# Mutating a nanobody against a DUF6894 protein

The target is a DUF6894 domain-containing protein from Sphingomonadales.

Target sequence: MTRYYFHLYNDEITHDEEGMELADLDAAREWGRREVQYQAAESVKAHGHLILSHRLVICDAGGEVATITFGDVVRVG

Starting nanobody, numbered sequentially along its chain: QVQLQESGGGLVQAGGSLRLSCAASGTTSRIQYMGWYRQAPGKERELVAGIFSSGRLDYADSVKSRFTISRDNAKNTVYLQMNSLKPEDTAVYYCAAIYPGPRRLEYWGQGTQVTVSS

Structure prediction before any mutation:
């Protein structure tokens, strides 16, 4: 069990101060992919753009443990 | 807005089984994660098991081989099958539903008591 923090780097920087308890890093990556999917859709709705280099950074108490770009999750066809 | 109703708690002897249910009502389509958490007296609330909207399962190591989380999408209900119960599993068990977003909306049930006697 570890508390993970999900910091969003899109048109702004939004720090996650509360975090979420998940079983492991694989679970944190799964949450992160779903959050990125949600944020990519919101970016299209709010700004009319999708910037594939926008990203979500996952941290634990020891620091950064993963990064998920919008391009890792969203496919452009 | 979602409401969560837990049921299925009770008193059981060590080695026994219980099945908890968490029925979700309201706006359930955006839930990304539903989970069971527990809190024993004098301890912090801890994750027991969770299920992502994708179907991926998430278990605490202490329950991994004994508990099974499952979901019935037609009933918007999540279940926790608890087998081989131990006295240390005694706690109030809470269901939670968690929505995406930078400030994550979390909805919690009122909890159901599970007591495992030796």
């Amino acid at each position: 069990m570890t508390r993970y923090y999900f910091h969003l780097y899109n048109d702004e920087i939004t720090h996650d101060e509360e975090g979420m308890e998940l079983a492991d890093l694989d679970a944190a990556r799964e949450w992160g992919r779903r959050e990125v999917q949600y944020q990519a859709a919101e970016s299209v709705k709010a700004h009319g753009h999708l910037i594939l280099s926008h990203r979500l950074v996952i941290c634990d108490a020891g620091g950064e443990v993963a990064t998920i770009t919008f391009g890792d999750v969203v496919r452009v066809g | 807005q979602v409401q969560l109703q837990e049921s299925g708690g009770g008193l059981v002897q060590a080695g026994g089984s219980l099945r908890l249910s968490c029925a979700a009502s309201g706006t359930t389509s955006r839930i990304q994660y539903m989970g069971w958490y527990r809190q024993a007296p004098g301890k912090e609330r801890e994750l027991v098991a969770g299920i992502f909207s994708s179907g991926r399962l998430d278990y605490a190591d202490s329950v991994k081989s004994r508990f099974t989380i499952s979901r019935d999408n037609a009933k918007n209900t999540v279940y926790l099958q608890m087998n081989s119960l131990k006295p240390e599993d005694t706690a109030v068990y809470y269901c939670a539903a968690i929505y995406p977003g930078p400030r994550r909306l979390e909805y919690w049930g009122q909890g159901t008591q599970v007591t495992v006697s030796s």

All structures here are computed, so every effect on binding is a prediction rather than a measurement.

## 1. Tyr33→Gln and Ser54→Arg

Is a variant with Tyr33→Gln and Ser54→Arg a poorer binder than its parent, the starting design? Yes, it is predicted to be far poorer.

In the parent, Tyr33 of CDR1 rests against the target's hydrophobic Met20, Leu22 and Trp31, while Ser54 of CDR2 hydrogen-bonds to target Glu30. The variant has no reliable bound structure. Polar glutamine may cover that patch badly, or arginine may crowd the serine's site, but this step cannot separate the two. Both mutations are dropped.

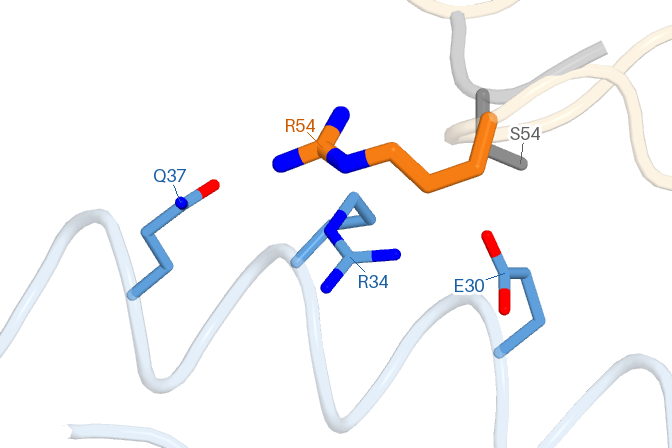
Ser54→Arg laid onto the parent's pose near target Glu30, Arg34 and Gln37, with the old side chain gray, the new one orange and target residues blue. The close-ups each come from a single predicted structure, whose polar contacts are dashed; the text follows the consensus of the predictions, so the two can differ.

## 2. Asp58→Tyr

If the parent acquires Asp58→Tyr, which way does binding move? Sharply downward, the prediction says.

Asp58 in CDR2 touches target Ala23 and hydrogen-bonds to its backbone, although it also lies near the negative charge of target Asp24. Tyrosine removes that like-charge pairing, yet no convincing complex forms. The bulky ring probably cannot reproduce the short polar contact, and aspartate stays.

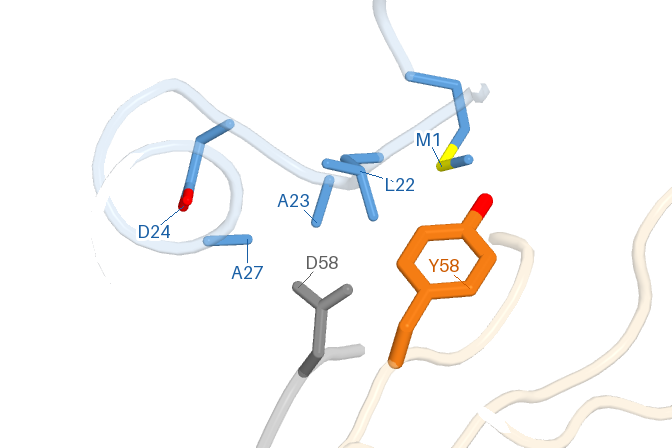
Asp58→Tyr beside target Leu22, Ala23 and Asp24.

## 3. Asp58→Glu

How would you describe the impact of Asp58→Glu on binding? Strongly negative, as computed.

Glutamate keeps the charge and adds just one methylene group, but the nanobody can no longer be placed with confidence. This suggests that the hydrogen bond to the backbone of target Ala23 depends on exact reach. The parent is unchanged.

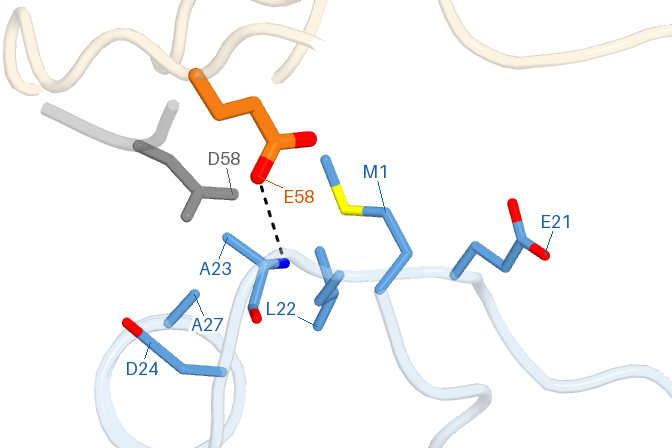
Asp58→Glu near target Glu21, Ala23 and Asp24.

## 4. Met34→Val

Suppose we swap in Met34→Val. Is that an upgrade for binding? Yes, a predicted upgrade.

Neither residue at this CDR1 position keeps a steady contact with the target, so the contacts do not explain the gain. Valine might help set the position of its neighbor Tyr33. The Val34 variant becomes the parent.

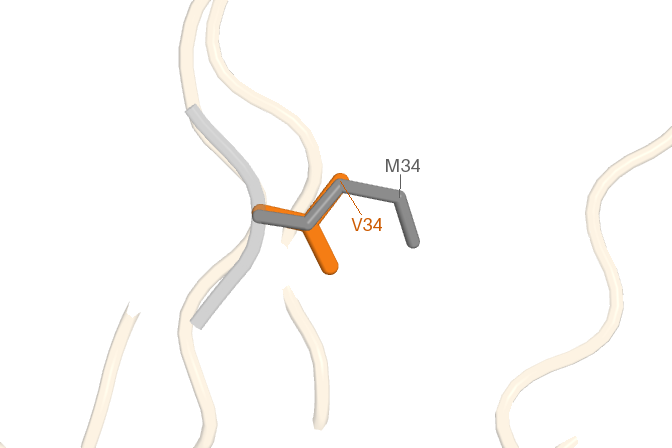
Met34→Val, with no target residue close enough to draw.

## 5. Arg104→Ala

Does Arg104→Ala make a poorer binder than the parent? Yes, a much poorer one is expected.

Arg104 in CDR3 forms a salt bridge with target Asp16, hydrogen-bonds to the backbone of target Gly19, and lies against the target's Gly19, Met20 and Trp31. Arginine suits this mixed surface by carrying a charged tip on a hydrocarbon stem. Alanine offers neither reach nor charge, which likely explains why no dependable binding mode emerges. Arginine is kept.

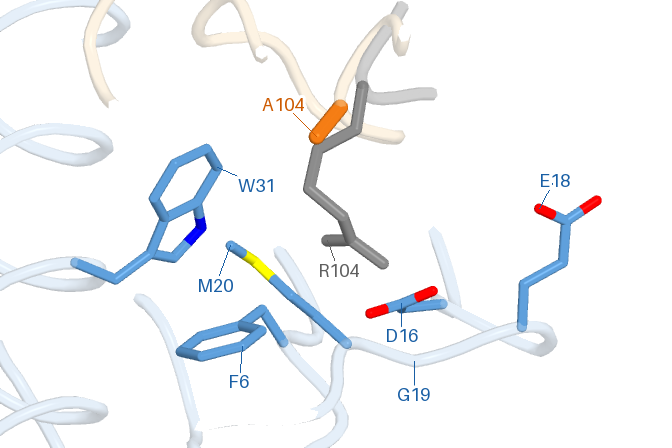
Arg104→Ala among target Asp16, Gly19, Met20 and Trp31.

## 6. Asp58→Ile

Imagine the parent with Asp58→Ile. Where does binding go? Far downward, by prediction.

Isoleucine's side chain cannot hydrogen-bond to target Ala23, and the variant finds no clear seat on the target. With aromatic, longer acidic and branched replacements all faring badly, aspartate's size and polarity appear to matter together. It remains in place.

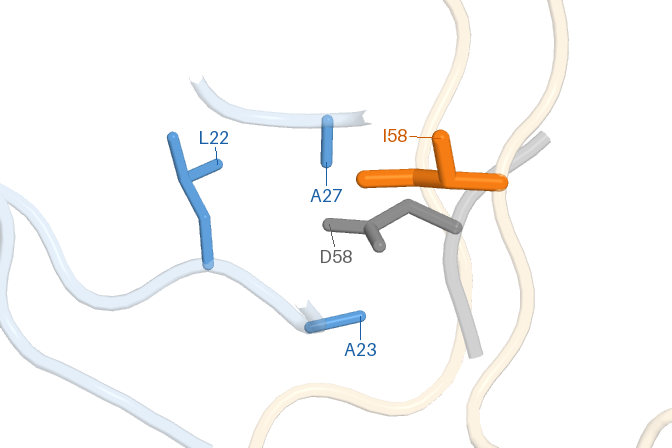
Asp58→Ile next to target Leu22, Ala23 and Ala27.

## 7. Phe52→Leu and Gly101→His

What impact do Phe52→Leu and Gly101→His have together? A heavily negative one on modeled binding.

Phe52 in CDR2 lies on the target's helical residues Ala27, Glu30 and Trp31, and the backbone of Gly101 in CDR3 hydrogen-bonds to target Glu35. The variant's placement is too uncertain to read contacts from. Losing the aromatic face or crowding the loop could each be responsible, and neither mutation is kept.

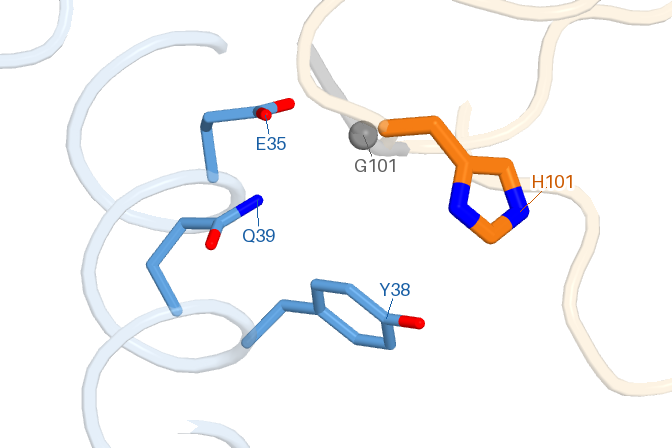
Gly101→His beside target Glu35, Tyr38 and Gln39.

## 8. Arg30→Lys and Arg56→Val

Would swapping in Arg30→Lys and Arg56→Val be an upgrade? No, predicted binding takes a large downgrade.

In this parent, Arg30 of CDR1 sits near the like charge of target Lys45, and Arg56 of CDR2 leans on target Asp26 and Glu30. No trustworthy complex results from the pair. Short, uncharged valine seems a poor match for that acidic surface, though its effect is not isolated. The parent stands.

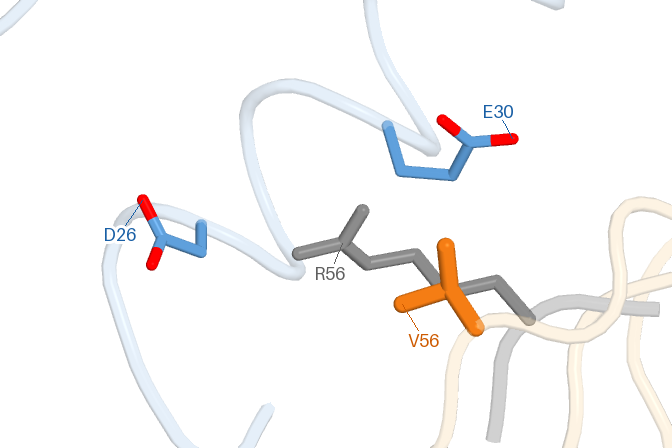
Arg56→Val facing target Asp26 and Glu30.

## 9. Pro102→Tyr

Is the Pro102→Tyr variant a poorer binder than the parent? No, it is predicted to be about equivalent.

Tyrosine touches target Thr14 just as the CDR3 proline does, and the nanobody's Pro100 gains a contact with target Glu35. The larger ring seems to be accommodated without adding much, so proline stays.

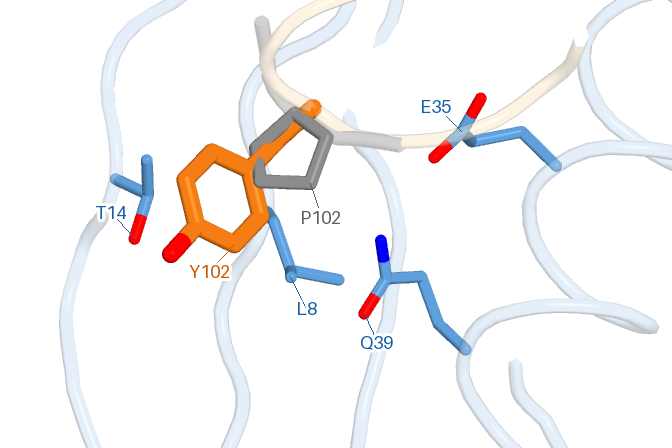
Pro102→Tyr near target Leu8, Thr14, Glu35 and Gln39.

## 10. Leu105→Pro

If the parent takes on Leu105→Pro, in which direction does binding move? Upward, according to the prediction.

This CDR3 position has no lasting contact with the target before or after. Elsewhere, the nanobody's Arg56 regains a salt bridge to target Asp24 that is also present in the starting design. Proline may stiffen the loop beside Arg104, although that is an inference. Pro105 joins Val34 in the new parent.

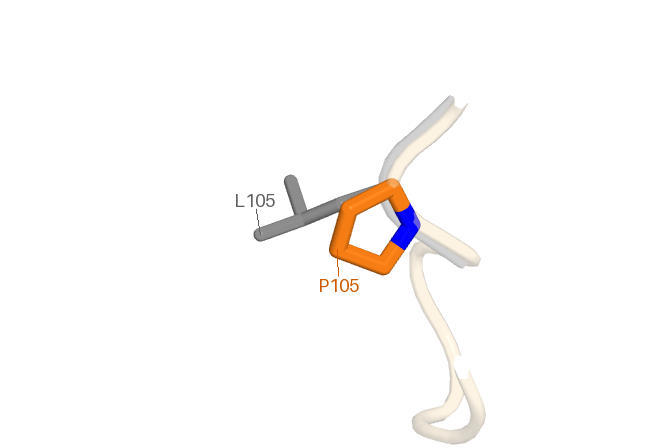
Leu105→Pro, with no target residue within drawing distance.

## 11. Arg30→Tyr and Arg104→Leu

How would you rate the effect of Arg30→Tyr with Arg104→Leu? Severely negative for computed binding.

The nanobody's Arg30 only grazes target Tyr38 in this parent, whereas its Arg104 still bonds to target Asp16 and Gly19. The variant has no well-defined bound position. Leucine's inability to make those polar bonds is a plausible cause, but the tyrosine may contribute. Both mutations are discarded.

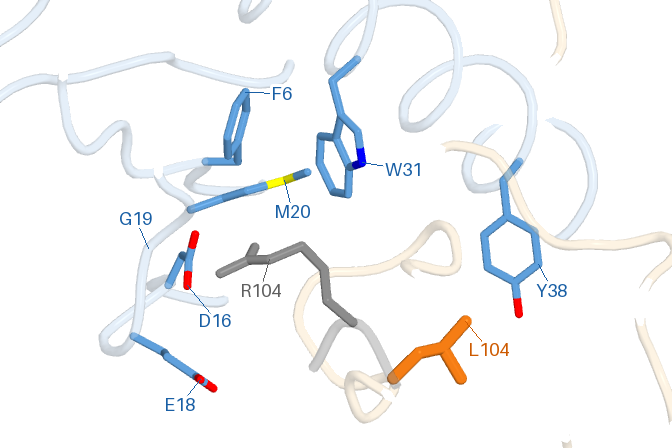
Arg104→Leu among target Asp16, Gly19, Met20 and Trp31.

## 12. Pro102→Asn

Suppose Pro102→Asn goes in. Is binding upgraded? No, a major downgrade is predicted.

Proline lightly brushes target Thr14, Glu35 and Gln39, while asparagine skims target Trp31 and Glu35. The larger changes lie elsewhere. The nanobody's Arg103 meets target Phe6 and takes over the salt bridge to target Asp16 from Arg104. Framework Leu47 loses its backbone hydrogen bond to target Glu21 and its contact with target Leu22.

Since tyrosine is tolerated here, proline itself is not essential, but a small polar residue may let the loop rearrange and shift the whole nanobody. The parent keeps Pro102.

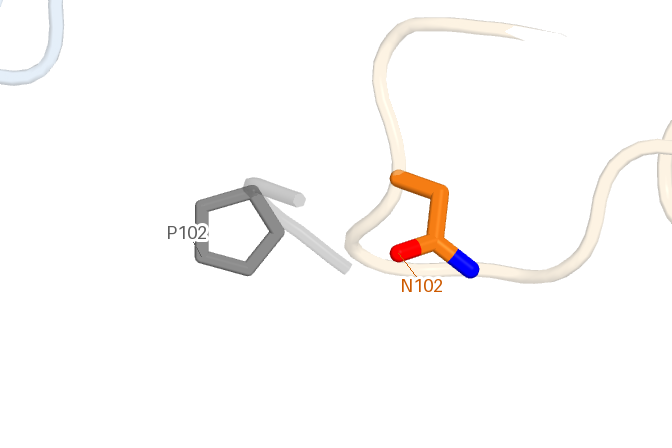
Pro102→Asn with the parent laid onto the new pose and no target residue close enough to draw.

## 13. Arg104→Tyr

Does the Arg104→Tyr variant bind more poorly than the parent? Yes, far more poorly in the model.

A tyrosine ring could in principle lie against target Met20 and Trp31 as arginine does, but it cannot form the salt bridge to target Asp16. No credible complex appears, suggesting that bulk and a hydroxyl are not enough. Arginine stays.

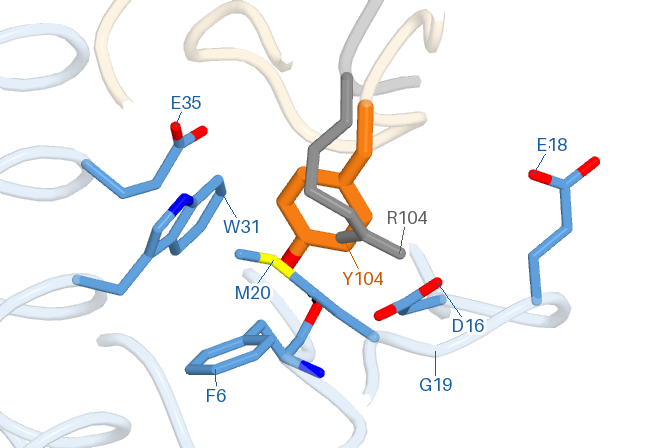
Arg104→Tyr near target Asp16, Met20, Trp31 and Glu35.

## 14. Arg30→Gly and Tyr99→Arg

Were the parent to acquire Arg30→Gly and Tyr99→Arg, which way would binding shift? It is expected to rise.

Glycine gives up Arg30's faint contact with target Tyr38, and Arg99 in CDR3 grazes target Trp31 much as tyrosine does. Next door, the nanobody's Pro100 gains contacts with target Trp31 and Glu35. The loop may therefore sit better against the helix, though neither mutation can be credited alone. Both pass into the parent.

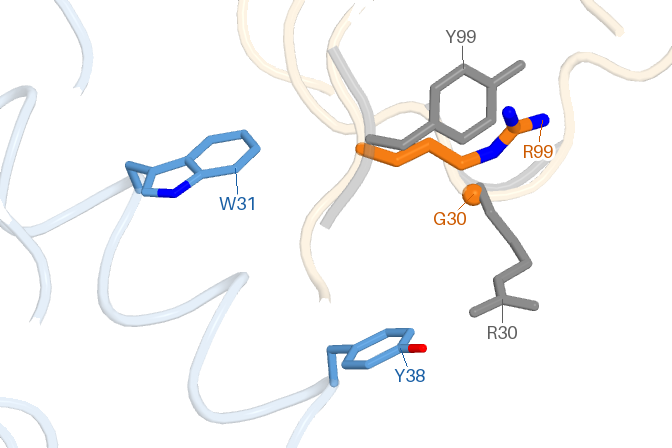
Tyr99→Arg and Arg30→Gly with target Trp31 and Tyr38.

## 15. Gly101→Leu

What is the impact of Gly101→Leu on binding? The predicted effect is strongly negative.

Glycine lets the loop approach target Glu35 closely and hydrogen-bond through its backbone. With leucine, no reliable bound arrangement is found. A bulky side chain probably crowds the helix or disfavors the loop's shape, and glycine is retained.

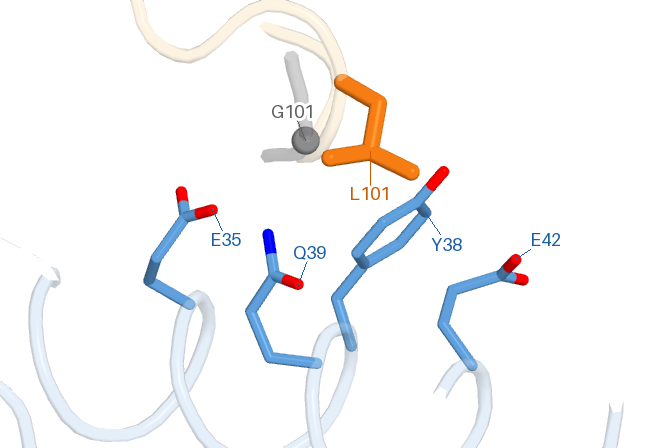
Gly101→Leu laid onto the parent's pose beside target Glu35, Tyr38, Gln39 and Glu42.

## 16. Arg104→Ile

Say we swap in Arg104→Ile. Is that an upgrade? No, it is a steep downgrade in computed binding.

Isoleucine keeps none of arginine's contacts with target Asp16, Gly19, Met20 and Trp31. The nanobody's Gln32 and Ser54 gain hydrogen bonds to target Arg34, and its Asp58 is no longer close to target Asp24. These changes suggest a shifted pose that does not make up for the lost anchor. The mutation is dropped.

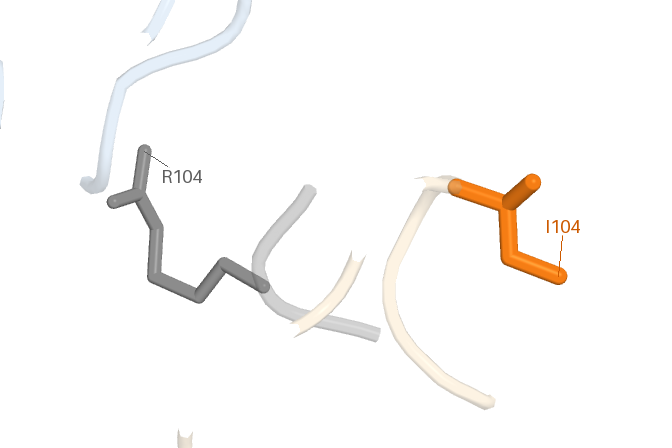
Arg104→Ile with the parent laid onto the new pose and no target residue near enough to show.

## What the predictions favor

The best design carries Arg30→Gly, Met34→Val, Tyr99→Arg and Leu105→Pro. It is predicted to bind far better than the starting nanobody, and its interface is modeled with confidence.

Final sequence: QVQLQESGGGLVQAGGSLRLSCAASGTTSGIQYVGWYRQAPGKERELVAGIFSSGRLDYADSVKSRFTISRDNAKNTVYLQMNSLKPEDTAVYYCAAIRPGPRRPEYWGQGTQVTVSS

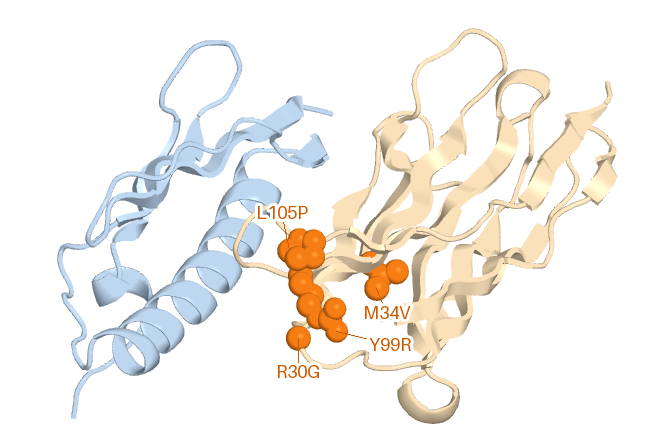
The final complex, with the target pale blue, the nanobody pale orange and side chains that differ from the start as orange spheres.

The predictions favor a binder that covers the target's Met20, Leu22 and Trp31 with aromatic and aliphatic groups, supplied here by Tyr33, Leu47, Phe52, Ile98 and Pro100. Around that patch, single mutations point to specific needs: a long, positive arginine at 104 for target Asp16 and Gly19, a short aspartate at 58 for the backbone of target Ala23, and glycine at 101 beside target Glu35. The nanobody's small, polar Ser54 and positive Arg56 suit the acidic edge formed by target Asp24, Asp26 and Glu30, although they, like Tyr33 and Phe52, are changed only in paired mutations.

The same predictions argue against removing the charge at 104, replacing Asp58 even with glutamate, adding bulk at 101 or putting asparagine at 102. The modeled gains come from CDR1 and CDR3 positions that touch the target little or not at all, so the favored approach is to preserve the direct contacts and vary the loop residues beside them.